Target, a winged helix-turn-helix transcriptional regulator from Acidobacteriaceae: MTALPELPCACMSARRLARILTRLYAEEMVGHMEPAQFGLLQMMEHMPLCTQAGLAHALCMDKTTVSRDIAVMKKRGWVEGGRGGLRVTPIGRRLLADTMPHWQRAQKRLRKALGDDGWQALFAAMRAVSYEASA

Starting binder, a nanobody: QVQLQESGGGLVQPGGSLRLSCAASGDVPSIVGVGWYRQSPGKQRELVATILPGYGADHVYSVKGRFTISRENAKNAWYLQMNSLKPEDTGVYYCHAFDIDWKSSWGQGTQVTVSS

The site is largely helical. The binder's CDR3 meets target residues including H46, W103, Q107 and F123, while CDR2 and the framework reach the target's M47–L49 loop. Numbering is sequential along each chain, with no antibody scheme. All structures and outcomes here are computed, not measured.

## Mutant 1

Problem: Does T to N at position 50, in CDR2, damage the interface?

Solution: No, predicted binding improves greatly. T50 only grazes the target's H46, whereas N50 packs against its M47, and binder Y55 gains target Y131. The unbranched start of the asparagine side chain may fit better beside this loop. The mutant becomes the working design.

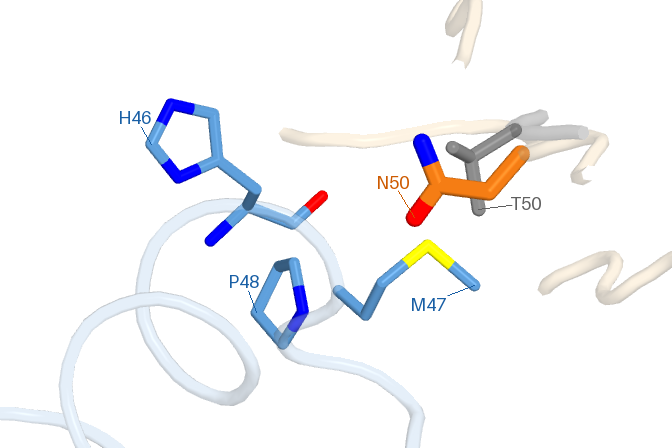
T to N at position 50 near H46, M47 and P48, with the old side chain gray, the new orange and target residues blue. Here and below, any dashes link polar atoms that lie close in one sampled model; some don't hold up in repeat predictions, and the text doesn't count them.

## Mutant 2

Problem: What affinity change is expected from I to A at position 100, in CDR3?

Solution: A large decrease. I100 rests against target F123 and hydrogen-bonds through its backbone to target Q107. The alanine mutant yields no reliable pose, so lost hydrophobic packing is only a plausible cause.

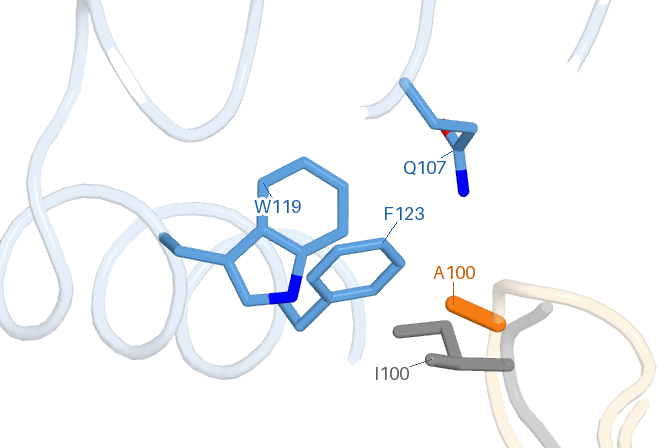
I to A at position 100, beside target Q107, W119 and F123.

## Mutant 3

Problem: Does N to V at position 50 bind more tightly than the working design?

Solution: No, predicted binding is far weaker. Valine still touches target M47, but binder Y55 loses target R127 and Y131. Valine branches near the backbone as threonine does, a shape that may sit poorly here.

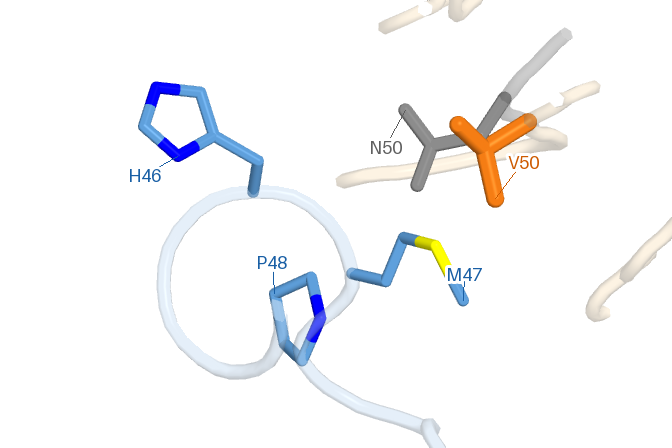
N to V at position 50, beside target H46, M47 and P48.

## Mutant 4

Problem: Do N to T at position 50 and I to T at position 100 harm the interface?

Solution: Yes, binding likely suffers. T50 gives up target M47, and binder Y61 loses target C50. T100 keeps the backbone bond to target Q107 but leaves F123. Undoing the earlier gain at position 50 could alone explain the decline.

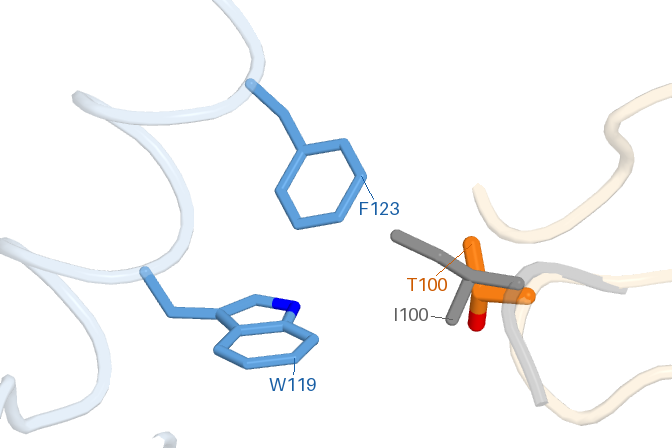
I to T at position 100, beside target W119 and F123.

## Mutant 5

Problem: How should affinity respond to S to T at position 30, in CDR1, with I to L at position 51, in CDR2?

Solution: A large increase is predicted. Neither residue at position 30 holds a lasting contact, and L51 merely adds a brush with target M47. The contacts do not explain the gain. Both substitutions join the working design.

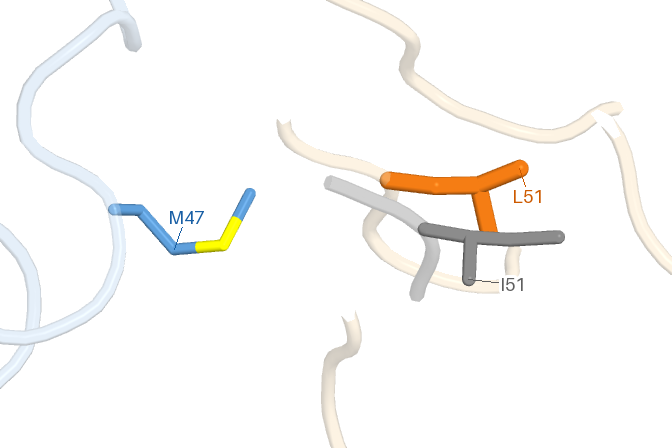
I to L at position 51, beside target M47.

## Mutant 6

Problem: Does F to Y at position 98, in CDR3, tighten binding?

Solution: No, modelled binding is much weaker. F98 lies against target H46 and M47, while the tyrosine mutant has no dependable pose. The added hydroxyl may be poorly accommodated there.

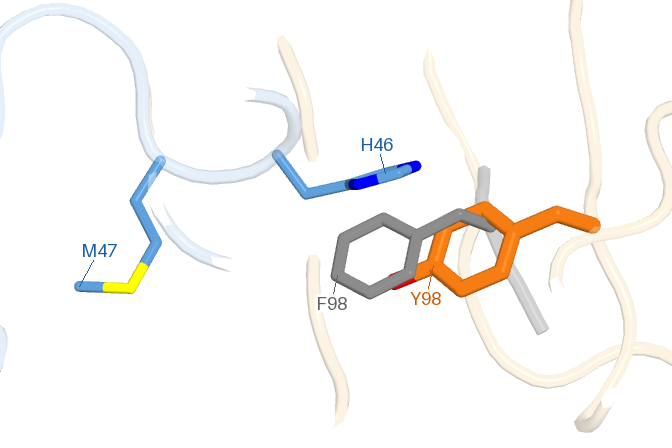
F to Y at position 98, beside target H46 and M47.

## Mutant 7

Problem: Do P to W at position 29, in CDR1, and H to Q at position 59, in CDR2, damage the interface?

Solution: No, they likely benefit binding. P29 has no stable contact, but W29 covers target Q120 and F123 and forms a backbone hydrogen bond with R127. Q59 keeps the histidine's contact with target H57 and adds packing and a hydrogen bond at the backbone of target G54. Either could supply the gain, and both are carried forward.

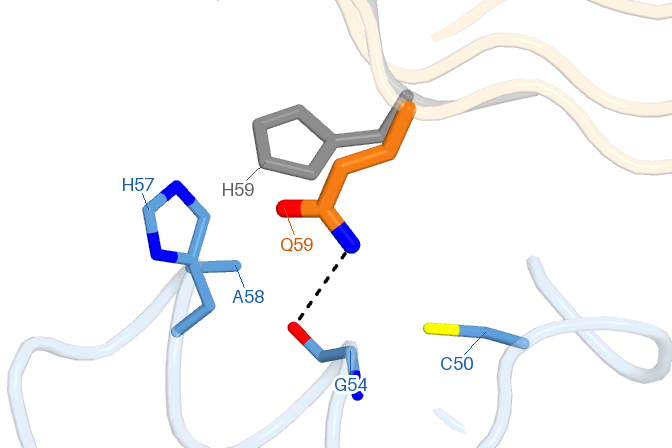
H to Q at position 59, beside target C50, G54, H57 and A58.

## Mutant 8

Problem: What is the expected affinity change for W to Q at position 29 with Y to F at position 55, in CDR2?

Solution: A decrease. Q29 trades the tryptophan's contacts for a faint touch on target R127. Position 55 moves from target S130, Y131 and S134 to target G54 and A58, and binder Q59 loses its partners. The missing indole, the missing hydroxyl or both may be responsible.

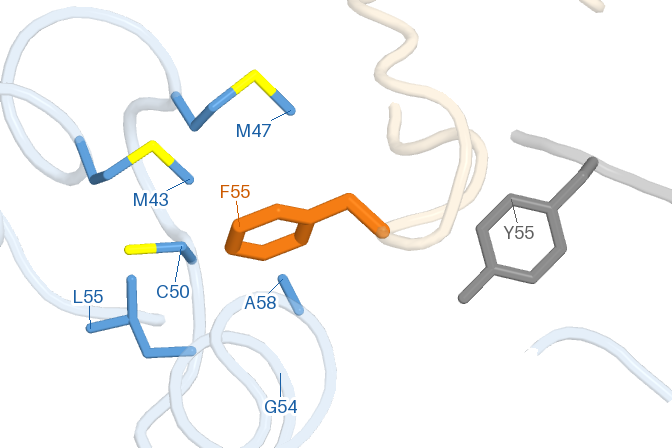
Y to F at position 55 near target M43, M47, G54 and A58, with the old binder overlaid on the new pose.

## Mutant 9

Problem: Does F to Q at position 98 give a tighter binder?

Solution: No, predicted binding is far weaker. Glutamine hydrogen-bonds to target H46 but leaves M47. Binder N50 also loses M47, and Q59 loses target G54. A polar bond apparently cannot replace the nonpolar ring.

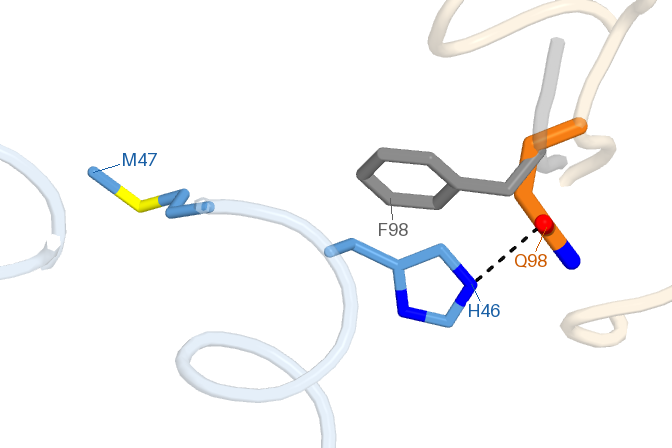
F to Q at position 98, beside target H46 and M47.

## Mutant 10

Problem: Do W to S at position 102 and S to Y at position 104, both in CDR3, hurt the interface?

Solution: Yes, binding likely suffers. W102 spans target Q42, M43, H46 and W103. Serine hydrogen-bonds to Q42 and H46 but packs only against W103. Y104 turns a marginal contact with H46 into packing and a hydrogen bond, yet this seemingly fails to offset losing the broad indole.

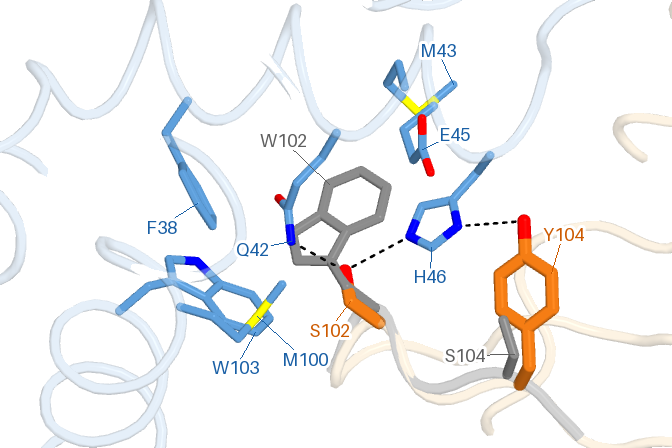
W to S at position 102 and S to Y at position 104, near target Q42, M43, H46 and W103.

## Mutant 11

Problem: What affinity change is expected from Q to Y at position 59 with S to L at position 104?

Solution: None to speak of. Y59 abandons target G54 and H57 and just reaches L49, while L104 settles against target H46. The pose shifts, and binder G54 gains a backbone bond to target H57. Gains and losses may cancel, and the working design stands.

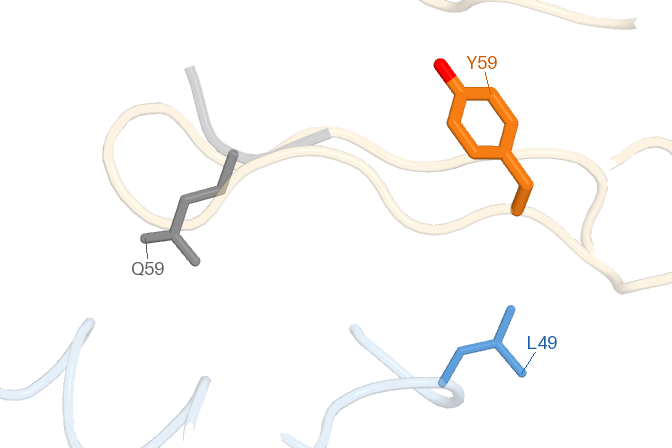
Q to Y at position 59 near target L49, with the old binder overlaid on the new pose.

## Mutant 12

Problem: Does L to S at position 52, in CDR2, strengthen binding?

Solution: No, computed binding is much weaker. Leucine packs against target M43, whereas serine meets M47 instead, and binder L47, N50 and Y55 each lose a contact. Serine is probably too small and polar for this methionine-rich patch.

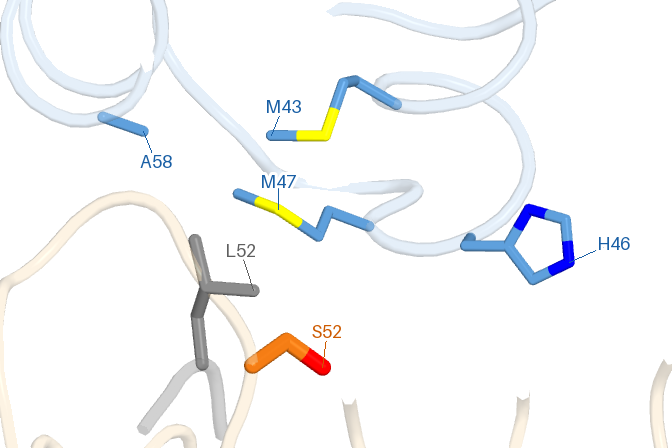
L to S at position 52, beside target M43, H46, M47 and A58.

## Mutant 13

Problem: Does I to G at position 100 damage the interface?

Solution: Yes, binding likely suffers. Glycine loses the isoleucine's packing against target W119 and F123 and its bond to Q107, and binder W29 loses its contacts too. The two side chains may support each other around F123. Why glycine costs less than alanine did in an earlier design is unclear.

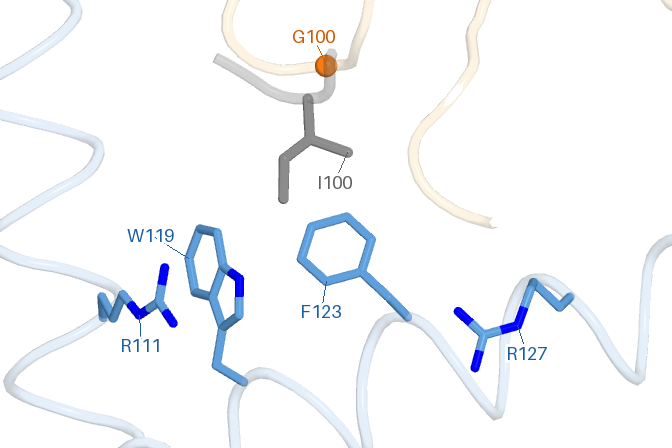
I to G at position 100, near target R111, W119, F123 and R127.

## Mutant 14

Problem: How should affinity respond to L to V at position 51 with D to A at position 101, in CDR3?

Solution: A decrease is predicted. V51 skims target M47 as leucine does. A101 stays against target W103 but lacks the carboxylate that hydrogen-bonds to Q107. That loss is a plausible cause, though the valine may contribute.

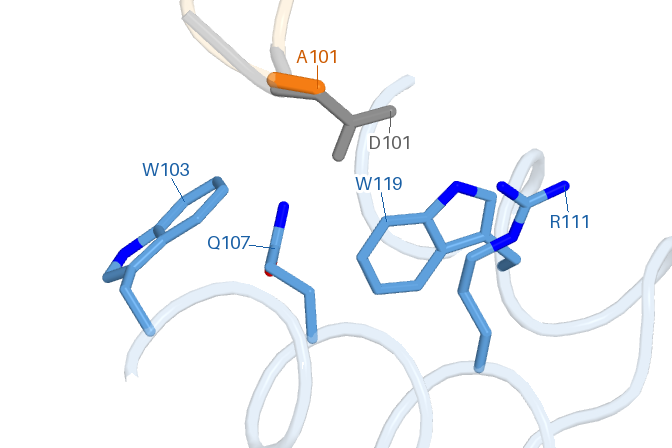
D to A at position 101, near target W103, Q107, R111 and W119.

## Mutant 15

Problem: Does L to M at position 52 bind more tightly than the working design?

Solution: No, predicted binding is weaker. Methionine keeps target M43 and adds M47, while binder Q59 loses its packing against target G54. It costs less than serine, which suggests that hydrophobic bulk matters and leucine's shape fits better.

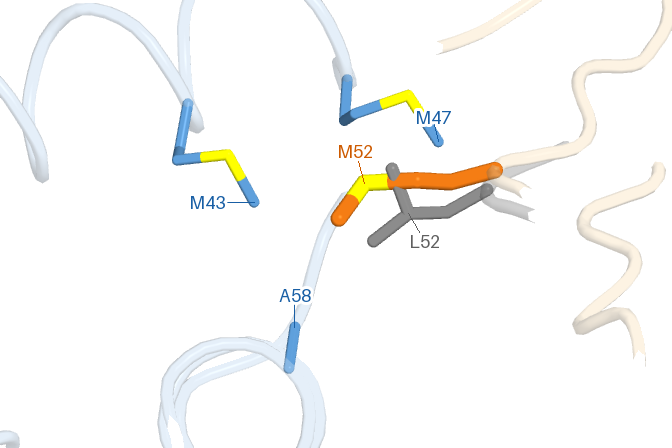
L to M at position 52, beside target M43, M47 and A58.

## Mutant 16

Problem: Do Q to H at position 59 and I to Q at position 100 harm the interface?

Solution: Yes, binding likely suffers badly. H59 keeps target H57 but loses G54. Q100 retains target Q107 and F123 and replaces packing against W119 with a hydrogen bond, while binder W29 loses F123 and R127. An amide may suit this aromatic patch poorly, but neither substitution is isolated.

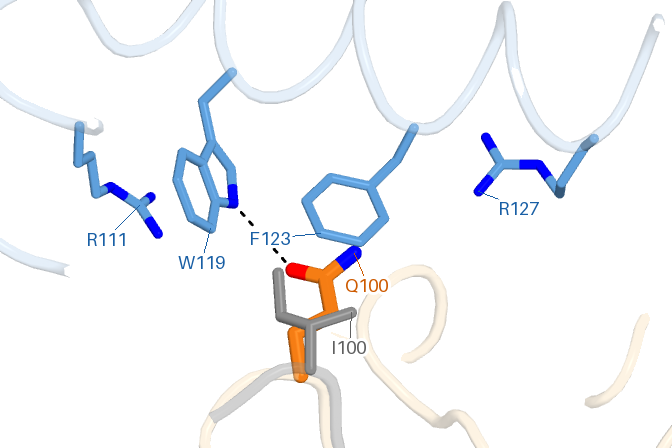
I to Q at position 100, near target R111, W119, F123 and R127.

## Mutant 17

Problem: What is the expected affinity change for L to F at position 51 with F to W at position 98?

Solution: Essentially none. F51 loses the leucine's light touch on target M47, while W98 preserves packing against H46 and M47. The pose shifts, exchanging several contacts elsewhere. A larger ring seems tolerable at position 98, at least in this pairing, but the working design is unchanged.

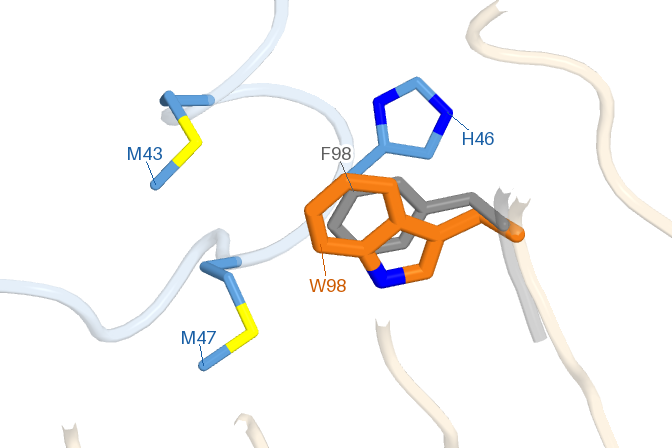
F to W at position 98, beside target M43, H46 and M47.

## Mutant 18

Problem: Do W to G at position 29 and T to P at position 30 tighten binding?

Solution: No, modelled binding is weaker. G29 surrenders target Q120, F123 and R127, and P30 loses the threonine's slight contact with R127. The pose shifts and binder Q59 disengages. Losing the indole may matter, as may proline's constraint on the loop.

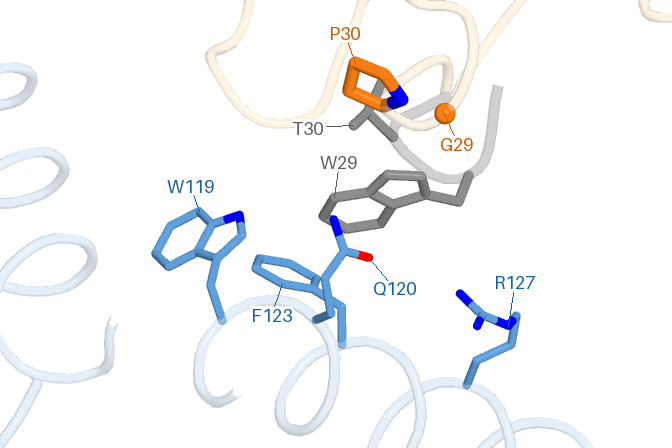
W to G at position 29 and T to P at position 30, near target W119, Q120, F123 and R127.

## What the predictions favor

The best design overall is mutant 7, which carries W29, T30, N50, L51 and Q59 and is predicted to bind far better than the starting nanobody: QVQLQESGGGLVQPGGSLRLSCAASGDVWTIVGVGWYRQSPGKQRELVANLLPGYGADQVYSVKGRFTISRENAKNAWYLQMNSLKPEDTGVYYCHAFDIDWKSSWGQGTQVTVSS

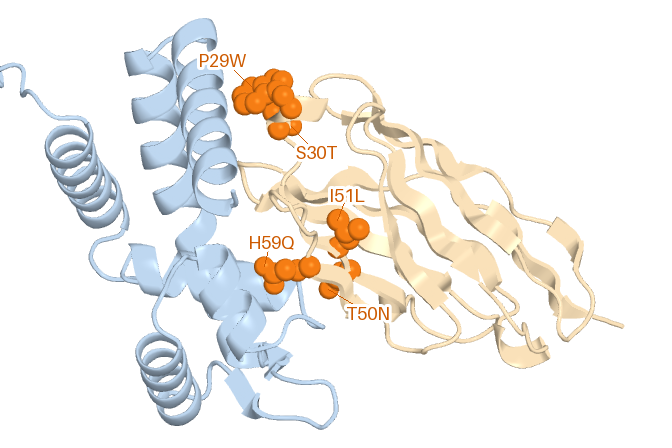
The final complex, with the target pale blue, the binder pale orange and side chains changed from the start as orange spheres.

The predictions favor large nonpolar side chains against the target's helices. In the binder, I100 and W29 flank target F123, F98 covers H46 and M47, L52 meets M43, and W102 reaches from Q42 to W103. Binder Y55 lies along target S130, Y131 and S134.

Polar groups appear useful at particular spots. Binder N50 bonds to the backbone of target L49 in the final model, D101 to target Q107, and Q59 to the backbone of target G54. The evidence for D101, Q59, W29, Y55 and W102 comes from paired substitutions, as does the unexplained benefit of T30 with L51.

The models argue against threonine or valine at binder position 50, tyrosine or glutamine at 98, serine or methionine at 52, and shrinking I100. Trading broad packing for a new hydrogen bond is not predicted to pay off in these mutants.